# Reading a nanobody interface with a HicB family protein

The target was a HicB family protein from Desulforhabdus: MFALYQPDGGIFGVGETIEAARADAAEWLDGGLDEANRAEISSPDRHDTGNKLYIRECTERLAAAIRKEAGTVVFDINDKGMLDLVEVID

The starting binder was a 126-residue nanobody: EVQLQASGGGLVQAGGSLRLSCAASGRTDGIDVMAWFRQAPGKEREFVTAIKWSSGRTSYTDSVKGRFTISRDNAKNTVYLEMNSLKPEDTAVYYCATYVYDEDYPGDRNFFKRYWGQGTQVTVSS

The two are predicted to dock like this:
Amino acid sequence: MFALYQPDGGIFGVGETIEAARADAAEWLDGGLDEANRAEISSPDRHDTGNKLYIRECTERLAAAIRKEAGTVVFDINDKGMLDLVEVID
Amino acid sequence: EVQLQASGGGLVQAGGSLRLSCAASGRTDGIDVMAWFRQAPGKEREFVTAIKWSSGRTSYTDSVKGRFTISRDNAKNTVYLEMNSLKPEDTAVYYCATYVYDEDYPGDRNFFKRYWGQGTQVTVSS
Repeated sequence: MFALYQPDGGIFGVGETIEAARADAAEWLDGGLDEANRAEISSPDRHDTGNKLYIRECTERLAAAIRKEAGTVVFDINDKGMLDLVEVID
Repeated sequence: EVQLQASGGGLVQAGGSLRLSCAASGRTDGIDVMAWFRQAPGKEREFVTAIKWSSGRTSYTDSVKGRFTISRDNAKNTVYLEMNSLKPEDTAVYYCATYVYDEDYPGDRNFFKRYWGQGTQVTVSS
């Protein structure tokens, strides 16, 4: 699973591929697919910071929590360099 | 923008207690969640606890359950972290954070922006 996200913001899209994550995010971004296409592809070793958009591999449980949309999703990068679910605050 | 001011850190012996405070100011009407994170030397920042602003519902990471209590004072836009039975492994810089709904994004997907306060040092000696 991949997530298109902002480190100090939200997760805008999730998908089984990078392109699926961009397509999902495009529905929620003001700049649509043009903005989604500008997201930088990240890797396990990279620190993502600030207001930029990134695509990073994420766990399936994080993607499922985003699709449910049932509260504030707290996420973080785990020890494998993946975005993972920390908590859902409902 | 929201500004956060954290305070209450210090040096304490194992088994001791501390109370941290985090006051929110600025545009506070969109606050959805307030949370505490911590970062120990040489470690990644980790989630500690959070409180849902509207309901008062709380969540805790497992290592602090039964020892730490988050609470809020709505009138003061302030959250507190009461830390009891402190252990040396609780030594860290503690950061408060707030999650504010981003009203620019429509629909069912809950979007937020996260704002960070300055850290406050907690040191627990054995």

The site combined a nonpolar patch around target F12 and W28, a loop carrying target D8, and strand residues including target T72, V74, E87 and I89. The binder's CDR3 covered the patch and loop, while CDR1, CDR2 and part of the framework met the strands. Numbering is sequential along each chain, and residues belong to the binder unless marked as the target's.

All structures and outcomes here were computed from models of the interface, not measured.

## 1. Y105L

Y105, in CDR3, rested against target F12 and L29. With leucine there, predicted binding was essentially unaffected, and the parent stayed. L105 found no stable partner, suggesting that the ring's packing contributed little in this background.

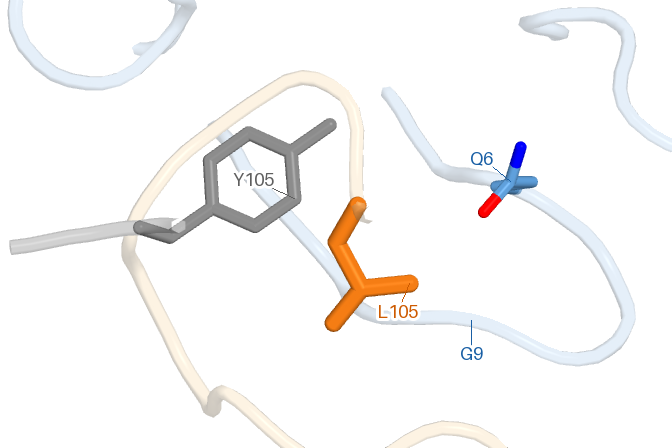
Y105L near target Q6 and G9, with the parent overlaid on the new pose (old side chain gray, new orange, target blue). Dashes in these pictures mark polar contacts in a single prediction; the text goes by what most predictions agree on, which may be fewer bonds.

## 2. D108G

D108, in CDR3, sat near another negative charge, target E69. Honestly, the glycine mutant looked like a wash in the model and was not kept. G108 only grazed target W28, so the repulsion it removed was probably mild.

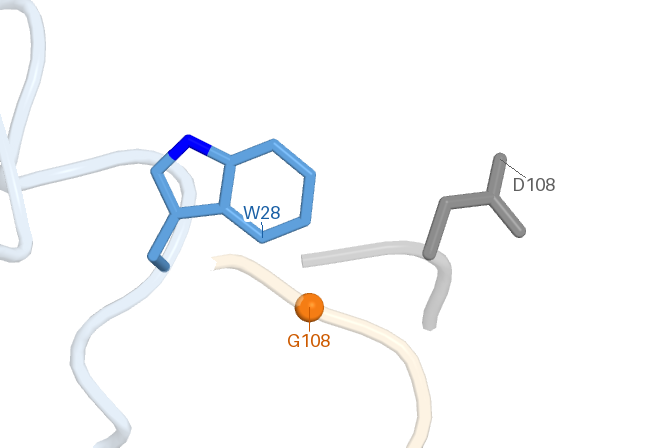
D108G beside target W28, with the parent overlaid on the new pose.

## 3. S59N and Y105H

S59, in CDR2, hydrogen-bonded to target E87, while Y105 covered target F12 and L29. Against the parent, the pair was predicted to tie and was set aside. N59 kept the bond and reached target I89, whereas H105 retained only target F12. Elsewhere, F37 met target V74 and R109 lost its salt bridge to target E69, so gains and losses may have cancelled.

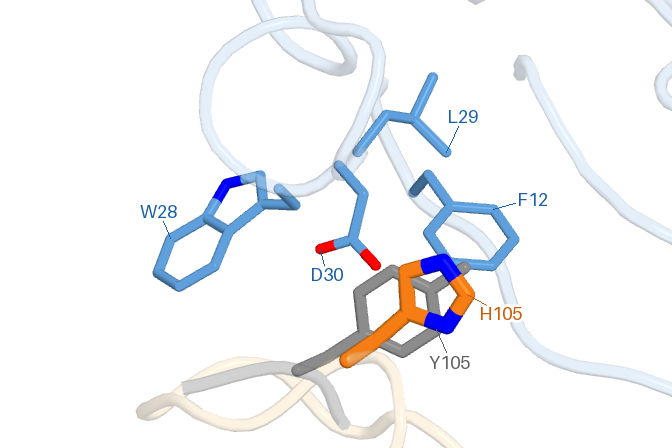
Y105H with target F12, W28, L29 and D30.

## 4. D32R

D32, in CDR1, hydrogen-bonded to target T72. With arginine there, predicted binding suffered. The variant could not be placed reliably, but a long cation is plausibly a poor substitute for a short hydrogen-bond acceptor.

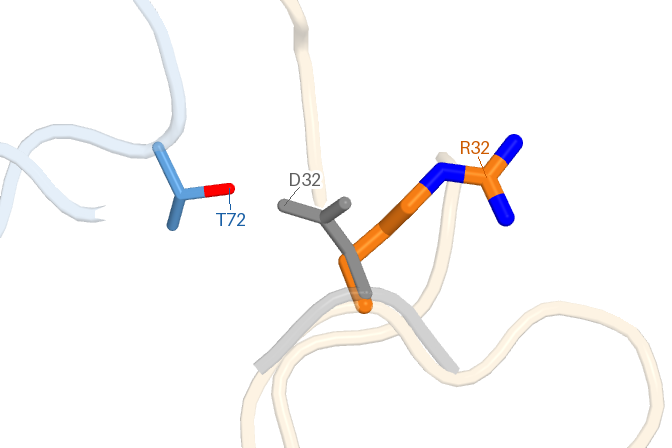
D32R beside target T72.

## 5. A50E and N110D

A50, in CDR2, lay against target I89, and N110, in CDR3, bonded to the backbone of target G71. This mutant looked like a large step backward in the prediction, with no dependable pose. Adding two carboxylates against an acidic target may have been costly, though neither can be blamed alone.

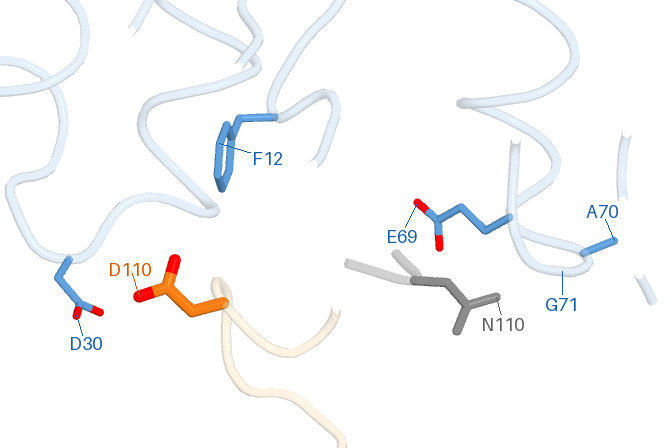
N110D overlaid on the parent's pose, with target E69, A70 and G71.

## 6. Y99R and Y105F

Y99, in CDR3, leaned on target T72 and V74, and Y105 on target F12 and L29. Against the parent, the pair lost heavily on predicted binding. Its placement was uncertain. Since position 105 had tolerated leucine, I suspect the charge at 99, but that mutation was not isolated.

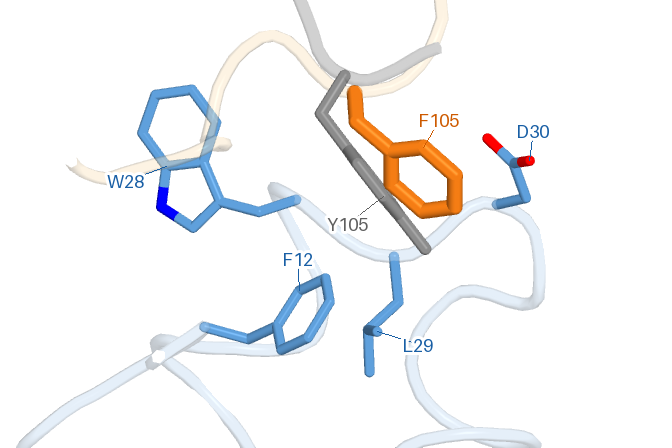
Y105F with target F12, W28, L29 and D30.

## 7. R109I and R114Y

In CDR3, R109 formed salt bridges with target D24 and E69, bonded to the backbone of target F12, and lay against target W28 and I66. R114 held target D8 and the backbone of target P7. With both replaced, predicted binding fell sharply. No convincing pose emerged, perhaps because neutral side chains could not pair with those acids.

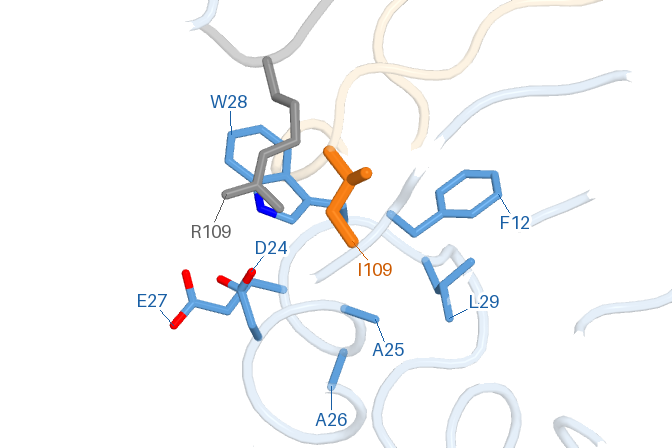
R109I overlaid on the parent's pose, with target F12, D24 and W28.

## 8. D108H

Histidine replaced D108, the acid near target E69. The mutant looked like a wash computationally, and the parent remained. H108 only brushed target W28 and E69. As with glycine, removing the like charge apparently bought little.

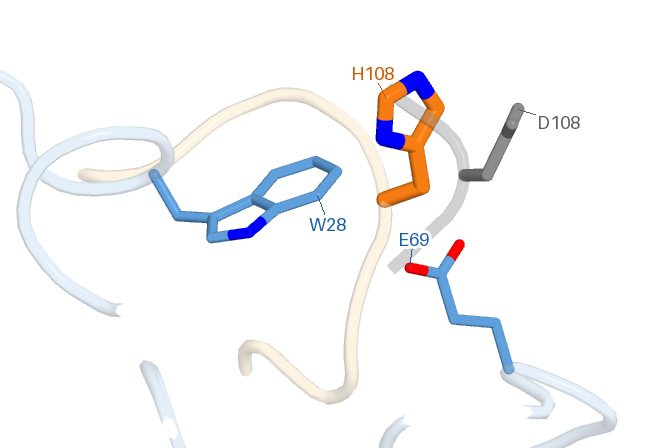
D108H with target W28 and E69.

## 9. G107K and F112N

In CDR3, G107 grazed target W28, while F112 nestled against target G9, T72, V73 and F75 and shared a backbone hydrogen bond with target G10. The pair beat the parent on predicted binding and became the new parent.

N112 hydrogen-bonded to target T72, and K107 had no consistent partner. The contacts do not readily explain a gain after losing so much packing, although extra positive charge may have suited the acidic surface.

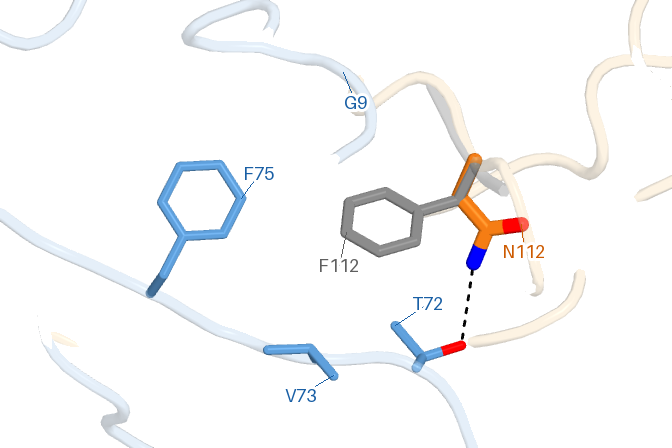
F112N with target G9, T72, V73 and F75.

## 10. R57N and N110Q

In this parent, R57 of CDR2 made a salt bridge with target D90, and N110 touched target G71. Predicted binding improved, and both mutations were carried forward.

N57 still touched target D90, without the charge pair, and Q110 made no lasting contact. K52 gained a hydrogen bond to target T72 as N112 lost its own, and F47 left target V74. The benefit may have come from this rearrangement, and neither mutation can take sole credit.

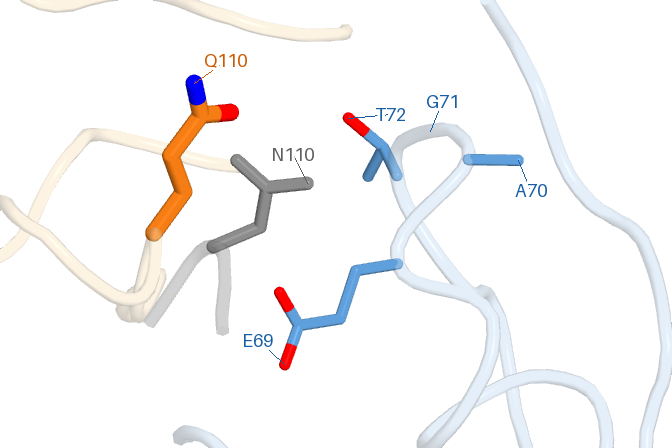
N110Q with target E69, A70, G71 and T72.

## 11. F111L and R114Y

F111, in CDR3, sat on target F12 and W28, while R114 gripped target P7 and D8. Frankly, the modelled mutant looked much worse. L111 still met both aromatics, but Y114 merely lay against target D8 and G9, and W116 lost its hydrogen bond to target D8. Losing that polar network probably outweighed the new contacts, which included a salt bridge from R45 to target D76.

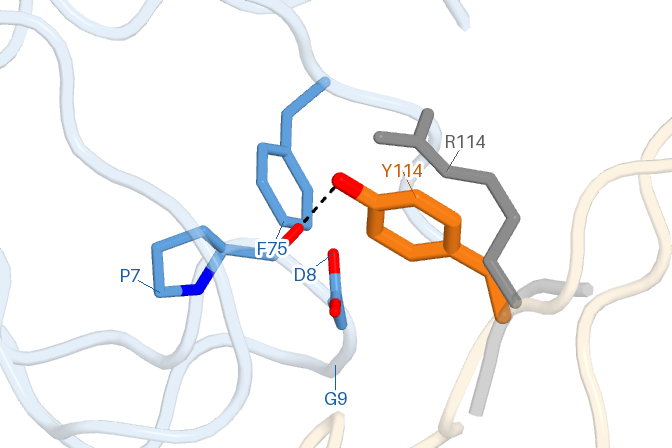
R114Y with target P7, D8, G9 and F75.

## 12. D32H and F111V

D32 supplied a hydrogen bond to target T72, and F111 contacted target F12 and W28. Against the parent, this variant was predicted to lose badly. Without a trustworthy pose, I cannot separate the loss of the carboxylate from that of the ring.

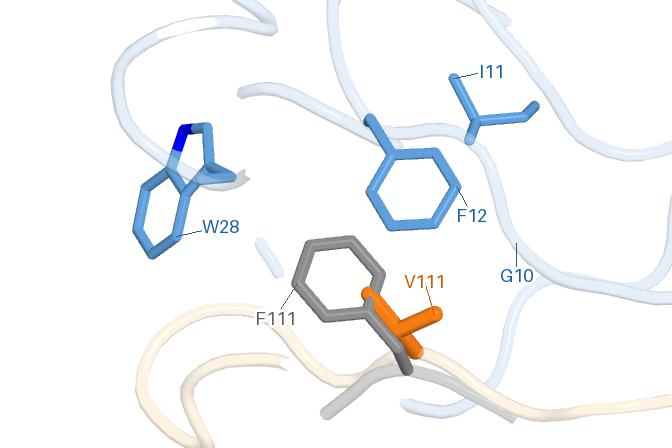
F111V with target G10, I11, F12 and W28.

## 13. D108P and N112F

D108 skimmed target W28, and N112 shared a backbone hydrogen bond with target G10. With proline introduced and phenylalanine restored, predicted binding suffered. P108 settled against target W28 and F112 against target G9 and T72, but the backbone bond disappeared. The added packing may have come at the expense of loop geometry.

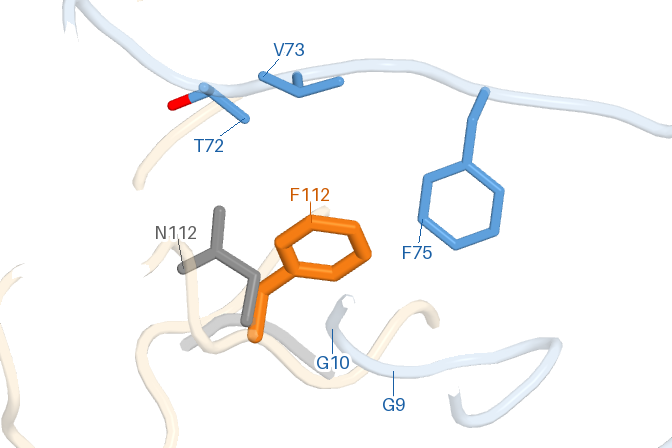
N112F with target G9, G10, T72, V73 and F75.

## 14. D104E

D104, in CDR3, made only glancing contact with target D30. The glutamate mutant looked like a step backward in the model. That contact stayed marginal, and F111 additionally reached target I11, so the contacts offer no clear explanation.

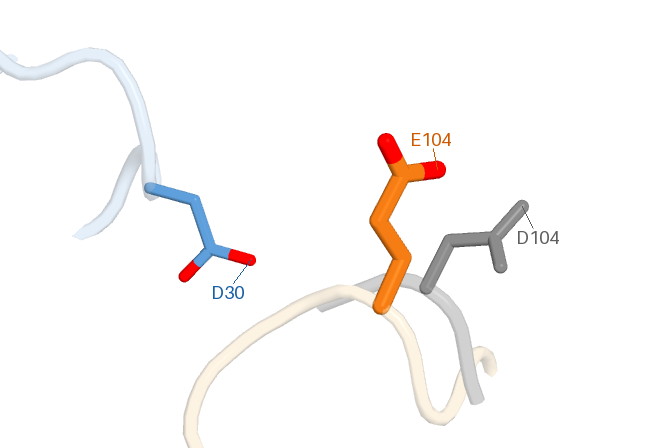
D104E beside target D30.

## 15. S59A and F111V

S59 hydrogen-bonded to target E87, and F111 spanned target F12 and W28. The pair fell far behind the parent in predicted binding. A59 still touched target E87 but could not bond to it, and V111 no longer reached target W28. Either loss could have mattered, and F47 regaining target V74 evidently did not compensate.

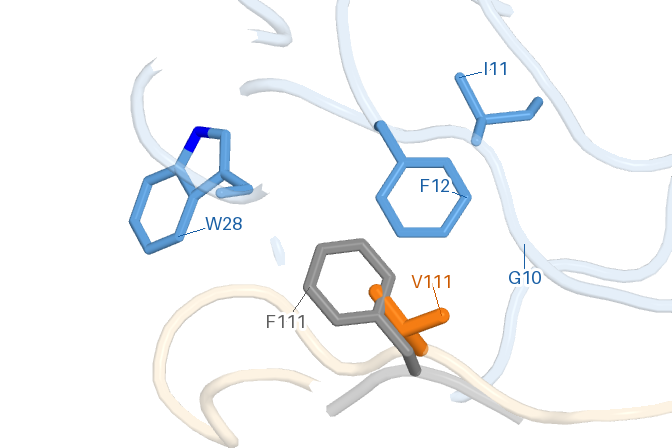
F111V among target G10, I11, F12 and W28.

## 16. Y101P

Y101, in CDR3, had no persistent contact with the target. With proline there, predicted binding improved, and this variant became the parent. P101 had no steady partner either, but Y105 gained a hydrogen bond to target E35, and R109 one to the backbone of target I11. Proline restricts the backbone, so it may have shaped the loop to present those residues better.

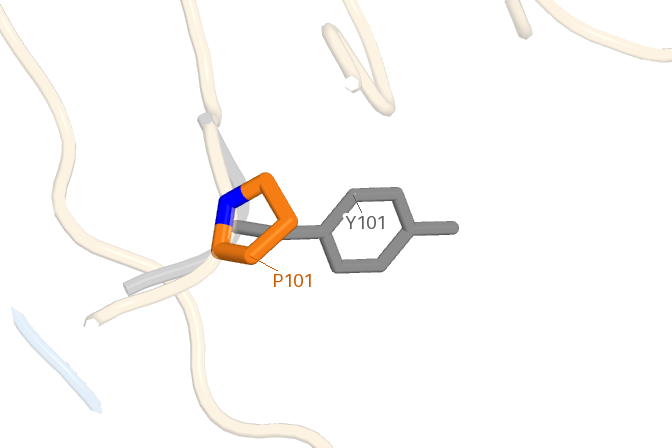
Y101P, with no target residue close enough to draw.

## 17. Y99V and Y105D

Y99 now only brushed target V74, while Y105 lay on target F12 and L29 and bonded to target E35. This mutant looked like a major setback in the prediction, and its pose was unresolved. Aspartate at 105 would remove the ring and could repel target E35, though valine may also have contributed.

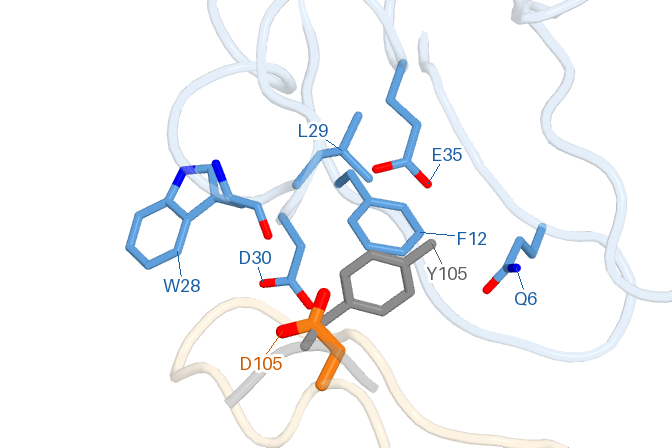
Y105D with target F12, L29, D30 and E35.

## 18. D32P and Y105F

D32 hydrogen-bonded to target T72, and Y105 to target E35. Against the parent, the pair was predicted to lose by a wide margin. No reliable arrangement emerged, but neither new side chain could make the old hydrogen bond, and proline might also have distorted CDR1.

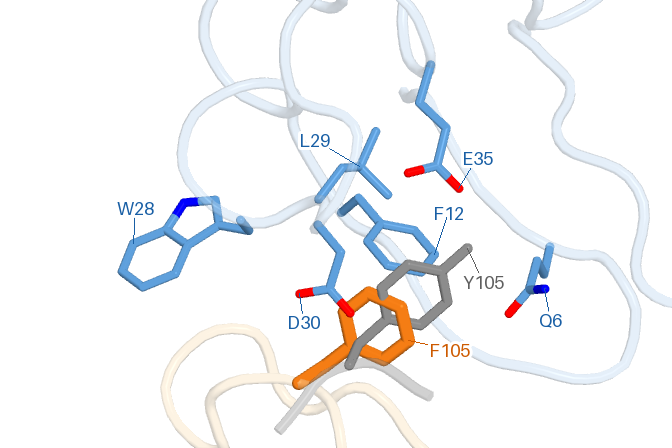
Y105F with target F12, L29, D30 and E35.

## 19. R114F

R114 bonded to the backbones of target P7 and D8 and formed a salt bridge with the latter residue. With phenylalanine there, predicted binding dropped steeply.

F114 kept the packing and backbone bond to target D8, but lost the salt bridge and the bond to target P7. W116 also released target D8, as it had in the variant containing R114Y. Although other CDR3 contacts shifted too, this single mutation argues that arginine's charged, hydrogen-bonding tip was what mattered.

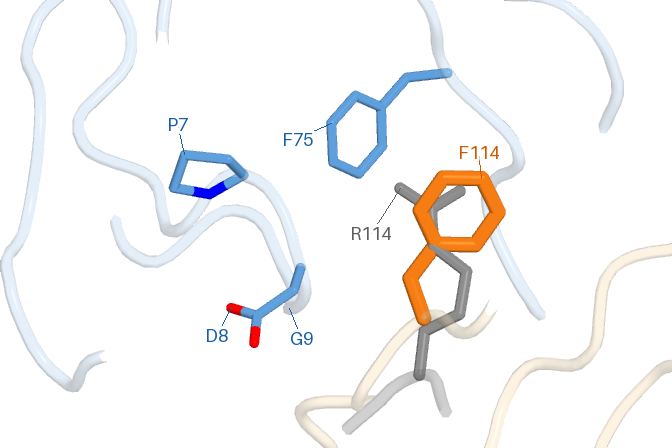
R114F with target P7, D8, G9 and F75.

## The final design and what the target wants

The best design carried R57N, Y101P, G107K, N110Q and F112N: EVQLQASGGGLVQAGGSLRLSCAASGRTDGIDVMAWFRQAPGKEREFVTAIKWSSGNTSYTDSVKGRFTISRDNAKNTVYLEMNSLKPEDTAVYYCATYVPDEDYPKDRQFNKRYWGQGTQVTVSS

Its predicted binding was far better than that of the starting nanobody, with moderate confidence in the modelled interface. In this complex, K107 lay against target W28 and paired with target D30, while framework R45 paired with target D76.

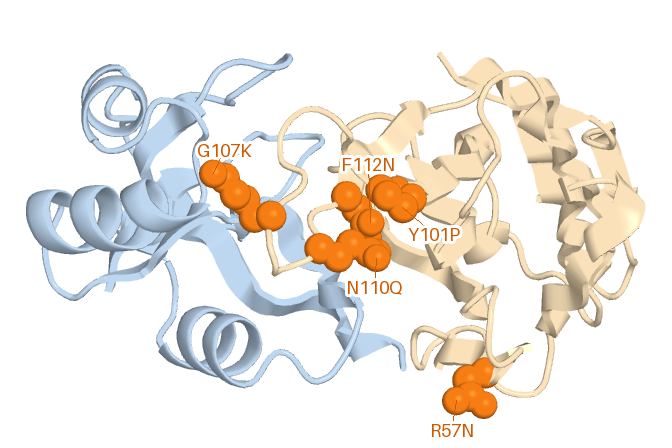
The final complex, with the target pale blue, the binder pale orange and the mutated side chains as orange spheres.

The predictions most clearly favored arginine at 114, engaging target D8 alongside W116. Basic side chains at 107 and 109 also appeared to suit the acids around target W28. An aromatic ring at 111 seemed preferred over target F12 and W28, though smaller residues were tried only alongside other mutations. On the strands, the models supported aspartate at 32 for target T72 and, less certainly, a hydrogen-bond donor at 59 for target E87.

They also favored proline at 101, probably for loop shape, after which Y105 used both its ring and its hydroxyl. They argued against aromatic replacements for R114, arginine at 32 and glutamate at 104. On the weaker evidence of paired mutations, they also discouraged replacing Y99 or bringing new acids to this already acidic surface.